# Minibinder mutations against a Gilvibacter IPExxxVDY family protein

The target was an IPExxxVDY family protein from Gilvibacter.

Target sequence: MRVERSVIYKFCKREVNLNCTDLYFYDEFVISQMHEGSLCNREAADEIVFAISQFYTENQPFHYISNRIHDYSISPIDLKWFLELLPTMRSYHVVFYDSPSKSHLELESLFAPIPIVAHKQLLHALDALLLQDQALAKYRS

Starting binder: NNIEPLIAIVSDDPDDEESYEAVPMLFNKKEGRFYYADDPGRELDMEPAAVFRPDGSAANVRPKLR

Predicted structure:
């Protein structure tokens, strides 16, 4: 489901519309929704990184959700480079709607410096990231 | 006295993404339970996918269920 059509859209604190993607910022997570036919290249990554750094200041931690409404390709090397630019990212989630090639997601995971968590629905990604934060807070208890 | 207004994202059919609703709740902190804001005798009996505060911030709170 598109973010702007979801029940959570009204909680979005800031929307940033870039060339390649729309970004929907919440206090603790950001949703990226790539435009149809967009190339996920270094320029796109730089724009996204800059927008994130303007909203999550002072190295504030956050979760990232890629809401893949449209088919697009990102090379595993470019994904690795993107994730390395954002070391304060707590988790990386992908929401897919068609059956993406399992080999493509597996290849992205081999190069990613953090796990890729895949979901079939946008709200399942929210549930997972909240459970992850709750578990980390109680890890040593 | 330990009542906090929250908004729960819930669905009666979690397989239907369009069925999710943002429902105002009253969180009883003493009990750890959610009640419907428009019917406070009615307890939420399902796990929400997400919980928000009225100011739009995410709440890391889950109800205790029966």
């Amino acid at each position: 489901m598109r973010v702007e059509r979801s029940v959570i859209y009204k909680f979005c604190k800031r929307e940033v519309n870039l060339n390649c993607t729309d970004l929907y910022f919440y206090d603790e997570f950001v949703i990226s929704q790539m435009h149809e036919g967009s190339l996920c290249n270094r320029e796109a990554a730089d724009e996204i990184v800059f927008a994130i750094s303007q909203f999550y200041t002072e190295n504030q931690p956050f979760h990232y959700i890629s809401n893949r409404i449209h088919d697009y390709s990102i090379s595993p090397i470019d994904l690795k480079w993107f994730l390395e630019l954002l070391p304060t990212m707590r988790s990386y989630h992908v929401v897919f709607y068609d059956s993406p090639s399992k080999s493509h997601l597996e290849l992205e995971s081999l190069f990613a410096p953090i796990p890729i968590v895949a979901h079939k629905q946008l709200l399942h990604a929210l549930d997972a990231l909240l459970l992850q934060d709750q578990a980390l807070a109680k890890y040593r208890s | 006295n330990n009542i906090e207004p929250l908004i729960a994202i819930v669905s009666d059919d979690p397989d239907d993404e369009e069925s999710y609703e943002a429902v105002p709740m009253l969180f009883n902190k003493k009990e750890g339970r959610f009640y419907y804001a428009d019917d406070p005798g009615r307890e939420l009996d399902m796990e929400p996918a997400a919980v928000f505060r009225p100011d739009g911030s995410a709440a890391n709170v889950r109800p205790k269920l029966r």

All structures were modelled, and computation rather than measurement decided whether a mutation strengthened, weakened or maintained binding.

## 1. Position 18

Alanine in place of the binder's Glu18 was predicted to be neutral. This loop glutamate had rested against the target's Met1, which alanine hardly reached, so that contact seemed to count for little. The starting design remained the baseline.

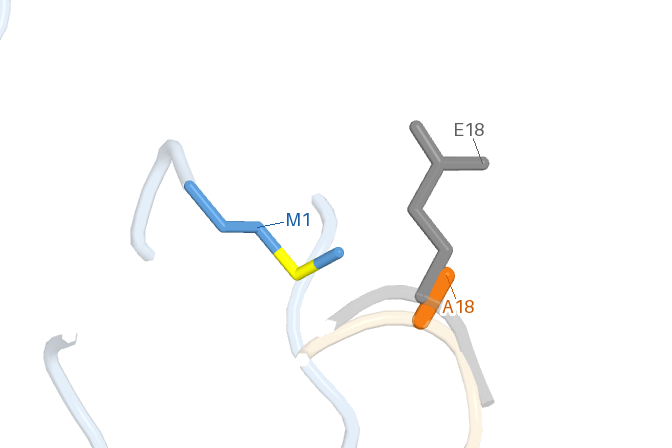
Alanine in place of Glu18 near Met1, with the old side chain in gray, the new one in orange and target residues in blue. These views use one predicted model apiece and draw its polar contacts as dashes; the text follows the consensus of the predictions, so the two can differ.

## 2. Positions 17 and 21

Aspartate in place of Glu17, together with leucine in place of Glu21, was disfavored by the calculation. The binder's Glu17, in a loop, had hydrogen-bonded to the backbone of target Met1 and Leu122 and leaned on Met1 and Gln121. Glu21, on strand 2, had only grazed target Val7. The mutant could not be placed reliably and was dropped. Aspartate, one carbon shorter, may have fallen short of the backbone, but either mutation could have been responsible.

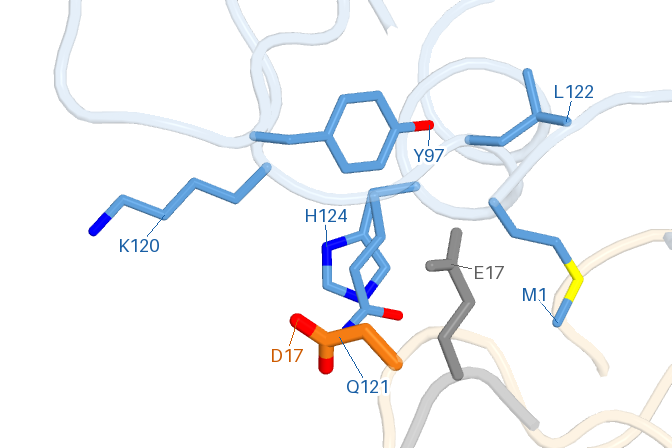
Aspartate in place of Glu17, laid onto the earlier pose, near target Met1, Gln121 and Leu122.

## 3. Positions 57 and 62

Arginine in place of Ser57 and glutamine in place of Arg62 were jointly predicted to be harmful. Both sat in binder loops, Ser57 brushing target Lys13 and Asp27, and Arg62 lying against Leu131 and Gln134. With no trustworthy pose, crowding at 57 could not be told apart from lost reach and charge at 62. Neither was kept.

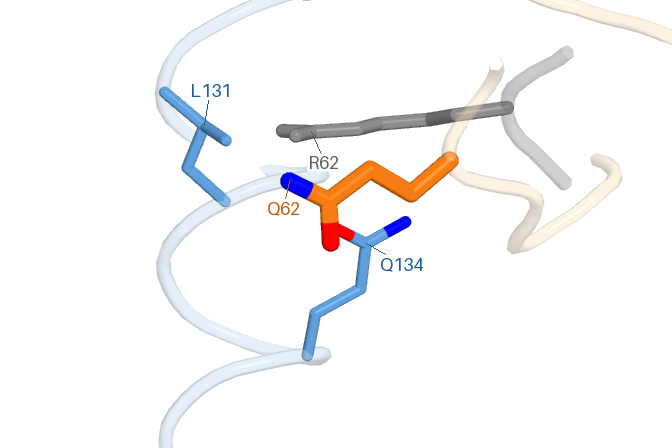
Glutamine in place of Arg62, with target Leu131 and Gln134.

## 4. Position 17

Leucine in place of the binder's Glu17 was predicted to be deleterious. The mutant had no dependable pose and was discarded. A hydrocarbon side chain cannot accept hydrogen bonds, which suggested that glutamate's links to the target backbone mattered more than its packing on Met1.

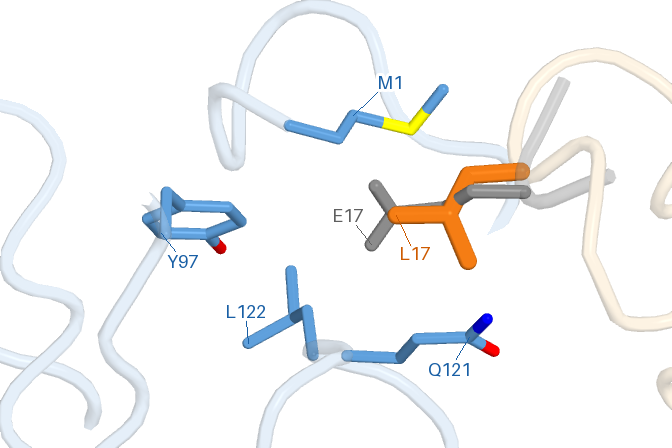
Leucine in place of Glu17, with target Met1, Tyr97, Gln121 and Leu122.

## 5. Positions 18 and 22

The calculation disfavored asparagine in place of Glu18 combined with methionine in place of Ala22. The binder's Glu18 had touched target Met1, while Ala22, on strand 2, had skimmed Val7 and Lys10. The mutant's placement was uncertain, and the baseline stood. Since position 18 had tolerated alanine, the bulkier methionine was a plausible culprit, though it was never tested alone.

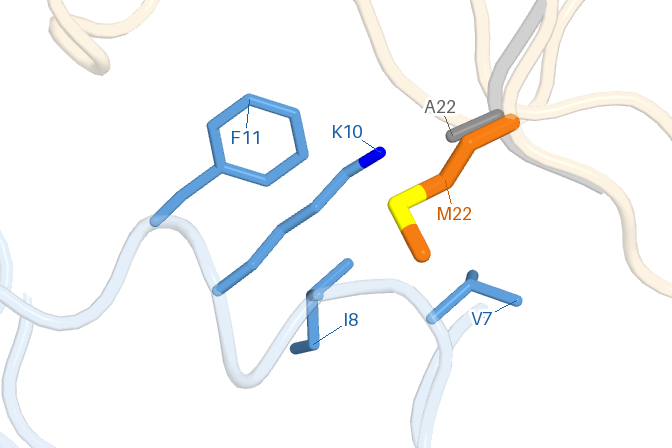
Methionine in place of Ala22, laid onto the earlier pose, near target Val7, Ile8, Lys10 and Phe11.

## 6. Position 17

With lysine in place of Glu17, the binder was predicted to be harmed. No convincing pose emerged, and glutamate stayed. Lysine is long enough, but it donates hydrogen bonds and carries a positive charge, probably a poor match for target backbone NH groups that a carboxylate would suit.

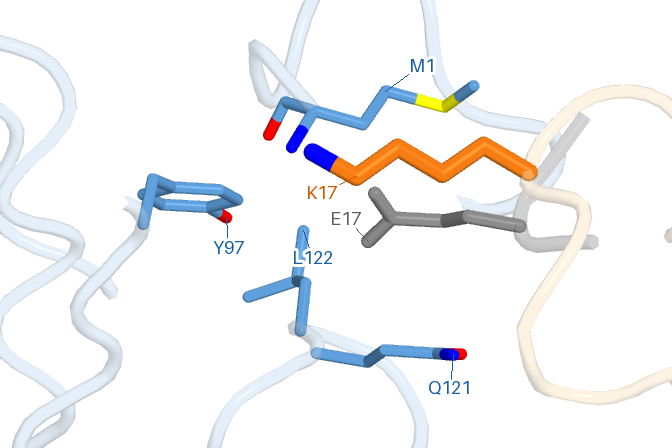
Lysine in place of Glu17, laid onto the earlier pose, near target Met1, Tyr97, Gln121 and Leu122.

## 7. Position 52

Tryptophan in place of Phe52 was predicted to be deleterious. From the binder's strand 4, phenylalanine had nestled against target Ile8 and Phe11. The larger double ring may not have fitted this hydrophobic patch, although the modelled complex was too uncertain to show it. Phenylalanine was retained.

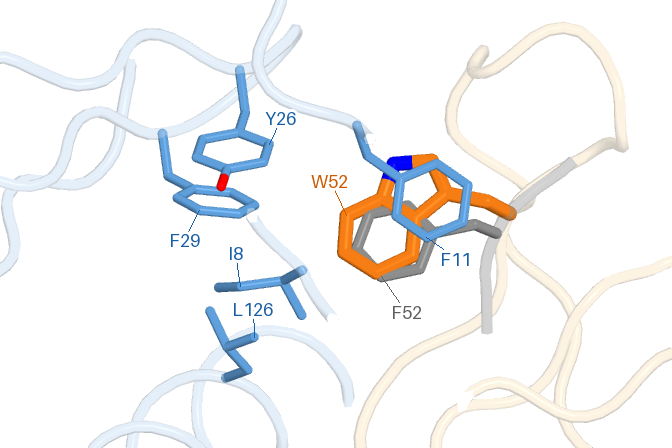
Tryptophan in place of Phe52, with target Ile8, Phe11, Tyr26, Phe29 and Leu126.

## 8. Position 60

Threonine in place of Asn60 was predicted to be beneficial. In this binder loop, asparagine had simply rested on Gln134 of a target helix. Threonine touched both Asp133 and Gln134, and its backbone hydrogen-bonded to Gln134. Elsewhere, binder Phe52 reached target Leu126 and the backbone of binder Ala58 bonded to Glu28, while binder Ile9 lost touch with Ile8. Threonine's branched side chain restricts the backbone and may have settled the loop against the target. This mutant became the baseline.

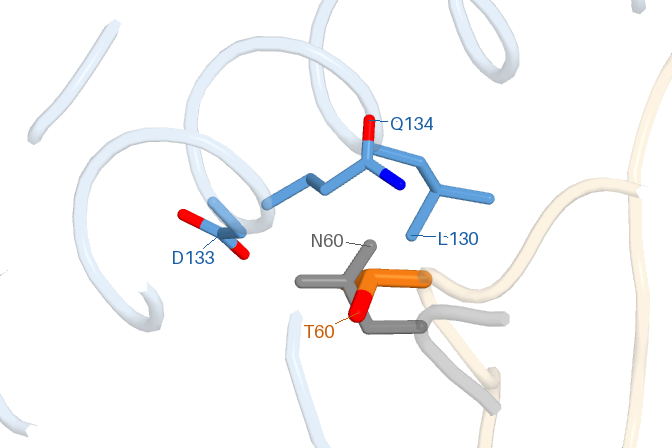
Threonine in place of Asn60, with target Leu130, Asp133 and Gln134.

## 9. Positions 49 and 50

Proline in place of Ala49 plus isoleucine in place of Ala50 was favored by the calculation. On the binder's strand 4, Ala50 had contacted only target Leu126, whereas isoleucine covered Leu123 too. Position 49, in the preceding loop, remained marginal, with proline just skirting Asp127. Binder Thr60 traded target Asp133 for Leu130 and Leu131, Phe52 left Leu126, and binder Asp55 drew near the like-charged target Asp27.

Isoleucine suits both a strand and a leucine-rich surface, and proline may have stiffened the loop, but their contributions could not be separated. Both joined the baseline.

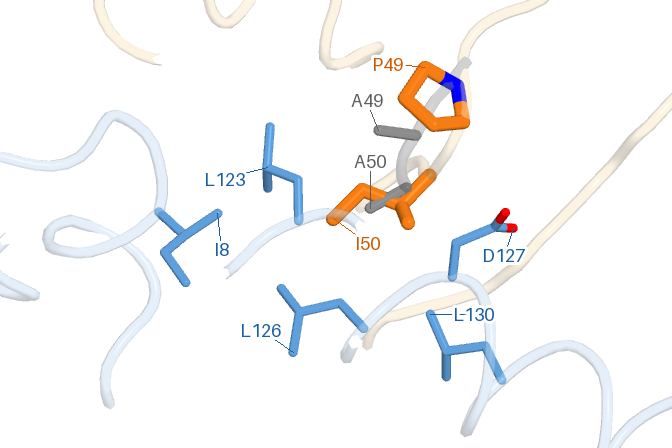
Proline in place of Ala49 and isoleucine in place of Ala50, with target Leu123, Leu126, Asp127 and Leu130.

## 10. Position 17

Histidine in place of the binder's Glu17 was predicted to be very harmful. It kept contact with target Gln121 but lost both backbone hydrogen bonds and the packing on Met1. Added contacts at binder Pro49 and Ile50 did not compensate, and the mutation was rejected. Taken with the earlier substitutions, this suggested that the site needed both glutamate's reach and its carboxylate.

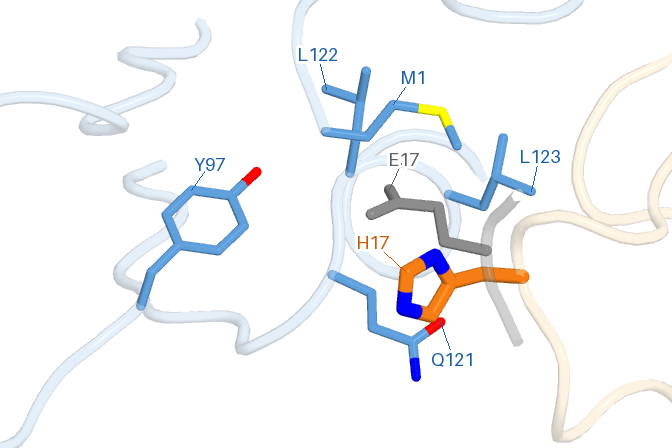
Histidine in place of Glu17, with target Met1, Gln121, Leu122 and Leu123.

## 11. Position 20

Serine in place of Tyr20 was predicted to be harmless. This binder loop tyrosine had spanned target Val7 and Leu123, and serine touched only Val7. Binder Glu17 gave up its hydrogen bond to Met1 but gained one to the Leu123 backbone and packed against Leu122 and Leu123, perhaps offsetting the missing ring. With no clear gain, the baseline kept tyrosine.

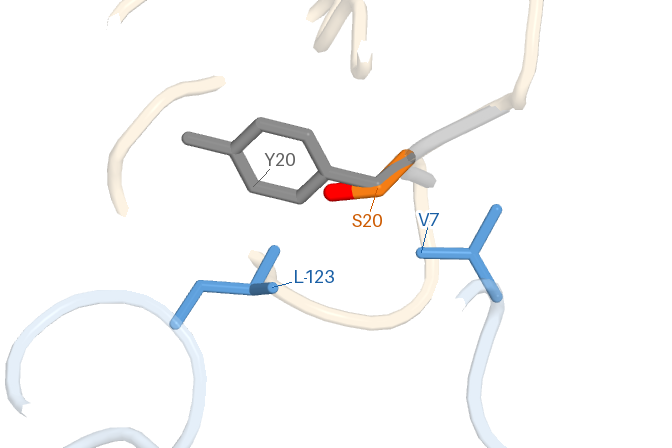
Serine in place of Tyr20, with target Val7 and Leu123.

## 12. Positions 20 and 58

Glutamine in place of Tyr20, paired with phenylalanine in place of Ala58, was predicted to be deleterious. Glutamine preserved the contacts with target Val7 and Leu123. The binder's Ala58 had touched Leu130 and made a backbone hydrogen bond to Glu28; phenylalanine lost that bond while reaching Phe29 and Leu126 as well as Leu130. The binder shifted, and its Glu17 lost the bond to target Leu122. The new ring may have displaced it, but neither mutation was isolated, and both were dropped.

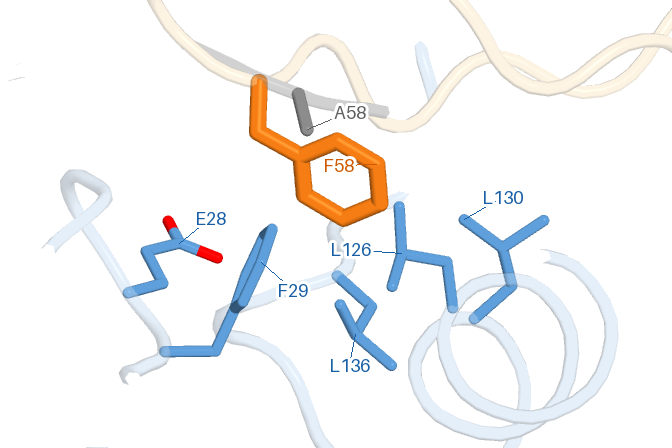
Phenylalanine in place of Ala58, with target Glu28, Phe29, Leu126 and Leu130.

## 13. Position 59

The calculation disfavored leucine in place of Ala59. Both side chains at this binder loop position only grazed target Leu130, so the extra bulk added no real packing. The pose moved, and neighboring Ala58 lost its hold on target Glu28 and Leu130, which may have outweighed new contacts at binder Glu17 and Pro49. Alanine stayed.

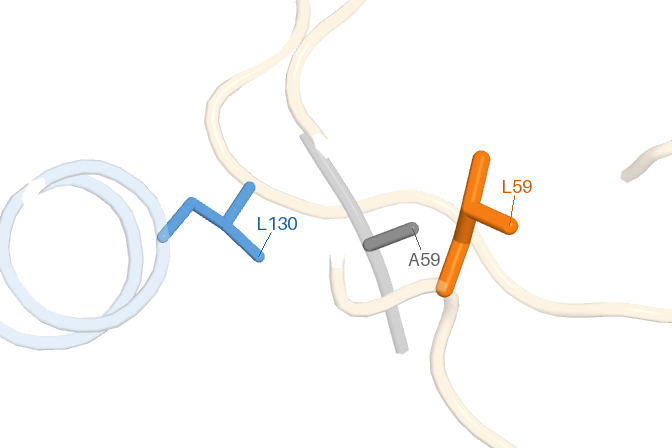
Leucine in place of Ala59, beside target Leu130.

## 14. Position 66

Tyrosine in place of Arg66 was predicted to be neutral. The binder's last residue had scarcely met target Lys138, and tyrosine found no lasting partner, consistent with a tail outside the interface. The baseline was unchanged.

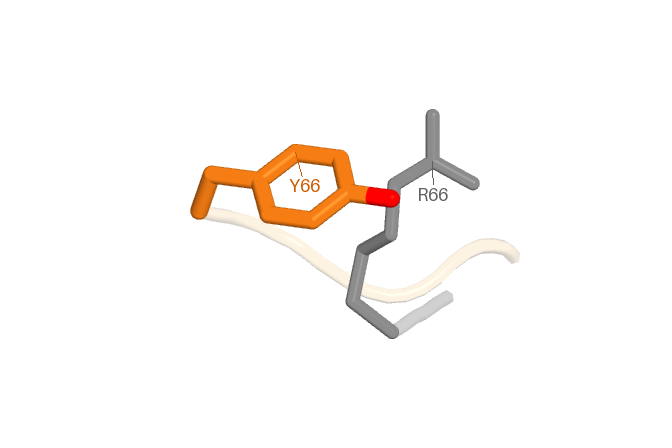
Tyrosine in place of Arg66, with the old binder laid onto the new pose and no target residue close enough to draw.

## 15. Position 20

For leucine in place of the binder's Tyr20, the prediction was strongly deleterious. Tyrosine had lain across target Val7 and Leu123, but the mutant yielded no reliable pose and was set aside. The contacts did not explain why leucine failed beside two hydrophobic residues when serine had been tolerated.

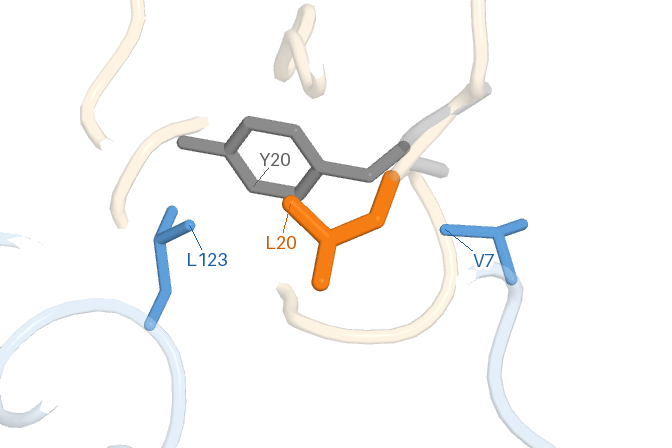
Leucine in place of Tyr20, with target Val7 and Leu123.

## 16. Position 27

Tryptophan in place of Phe27 was predicted to be helpful. Neither residue, on the binder's strand 2, made steady contact with the target. Elsewhere, binder Pro49 settled onto target Leu123 and Asp127, and Ile50 reached Phe29. Binder Asp55 moved away from target Asp27, while Thr60 lost Leu130 and Leu131. The effect was presumably indirect, perhaps through the binder's own packing, but similar shifts had accompanied histidine at 17, so these contacts alone did not explain it. The mutation was kept.

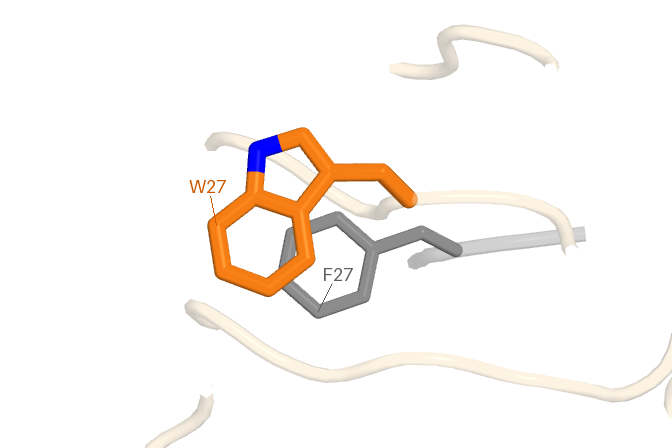
Tryptophan in place of Phe27, with no target residue close enough to draw.

## What the target wants

The best design carried tryptophan in place of Phe27, proline in place of Ala49, isoleucine in place of Ala50 and threonine in place of Asn60. It was predicted to be far better than the start, with a confidently modelled interface.

Final binder: NNIEPLIAIVSDDPDDEESYEAVPMLWNKKEGRFYYADDPGRELDMEPPIVFRPDGSAATVRPKLR

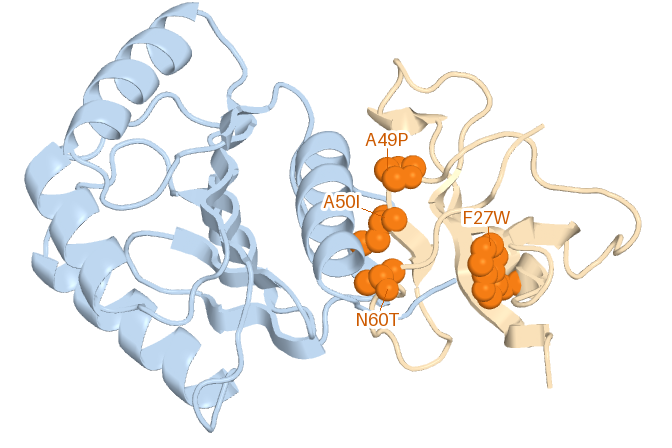
The final complex, with the target in pale blue, the binder in pale orange and the mutated side chains as orange spheres.

The predictions favored glutamate at binder position 17, hydrogen-bonded to the backbone of target Met1 and Leu122. They also favored a hydrophobic center, with binder Ile7, Ile9, Ala22 and Phe52 covering target Val7, Ile8, Phe11 and Tyr26. Alongside it, binder Ile50 met Phe29, Leu126 and Leu130, and its partner Pro49 lay on Leu123 and Asp127.

In the binder's later loop, the preferred arrangement had small residues at 58 and 59, threonine at 60 against target Gln134, and arginine at 62, which ended up salt-bridged to Asp127 and hydrogen-bonded to Gln134. The backbones of binder Asp55 and Ala58 bonded to target Lys13 and Glu28. Away from the interface, tryptophan was favored at 27, while 18 tolerated alanine and 66 tyrosine.

The calculations argued against replacing Glu17, and against leucine at 20 or 59 and tryptophan at 52. Larger side chains at 22, 57 and 58 and glutamine at 62 were also disfavored, though only as parts of paired mutations.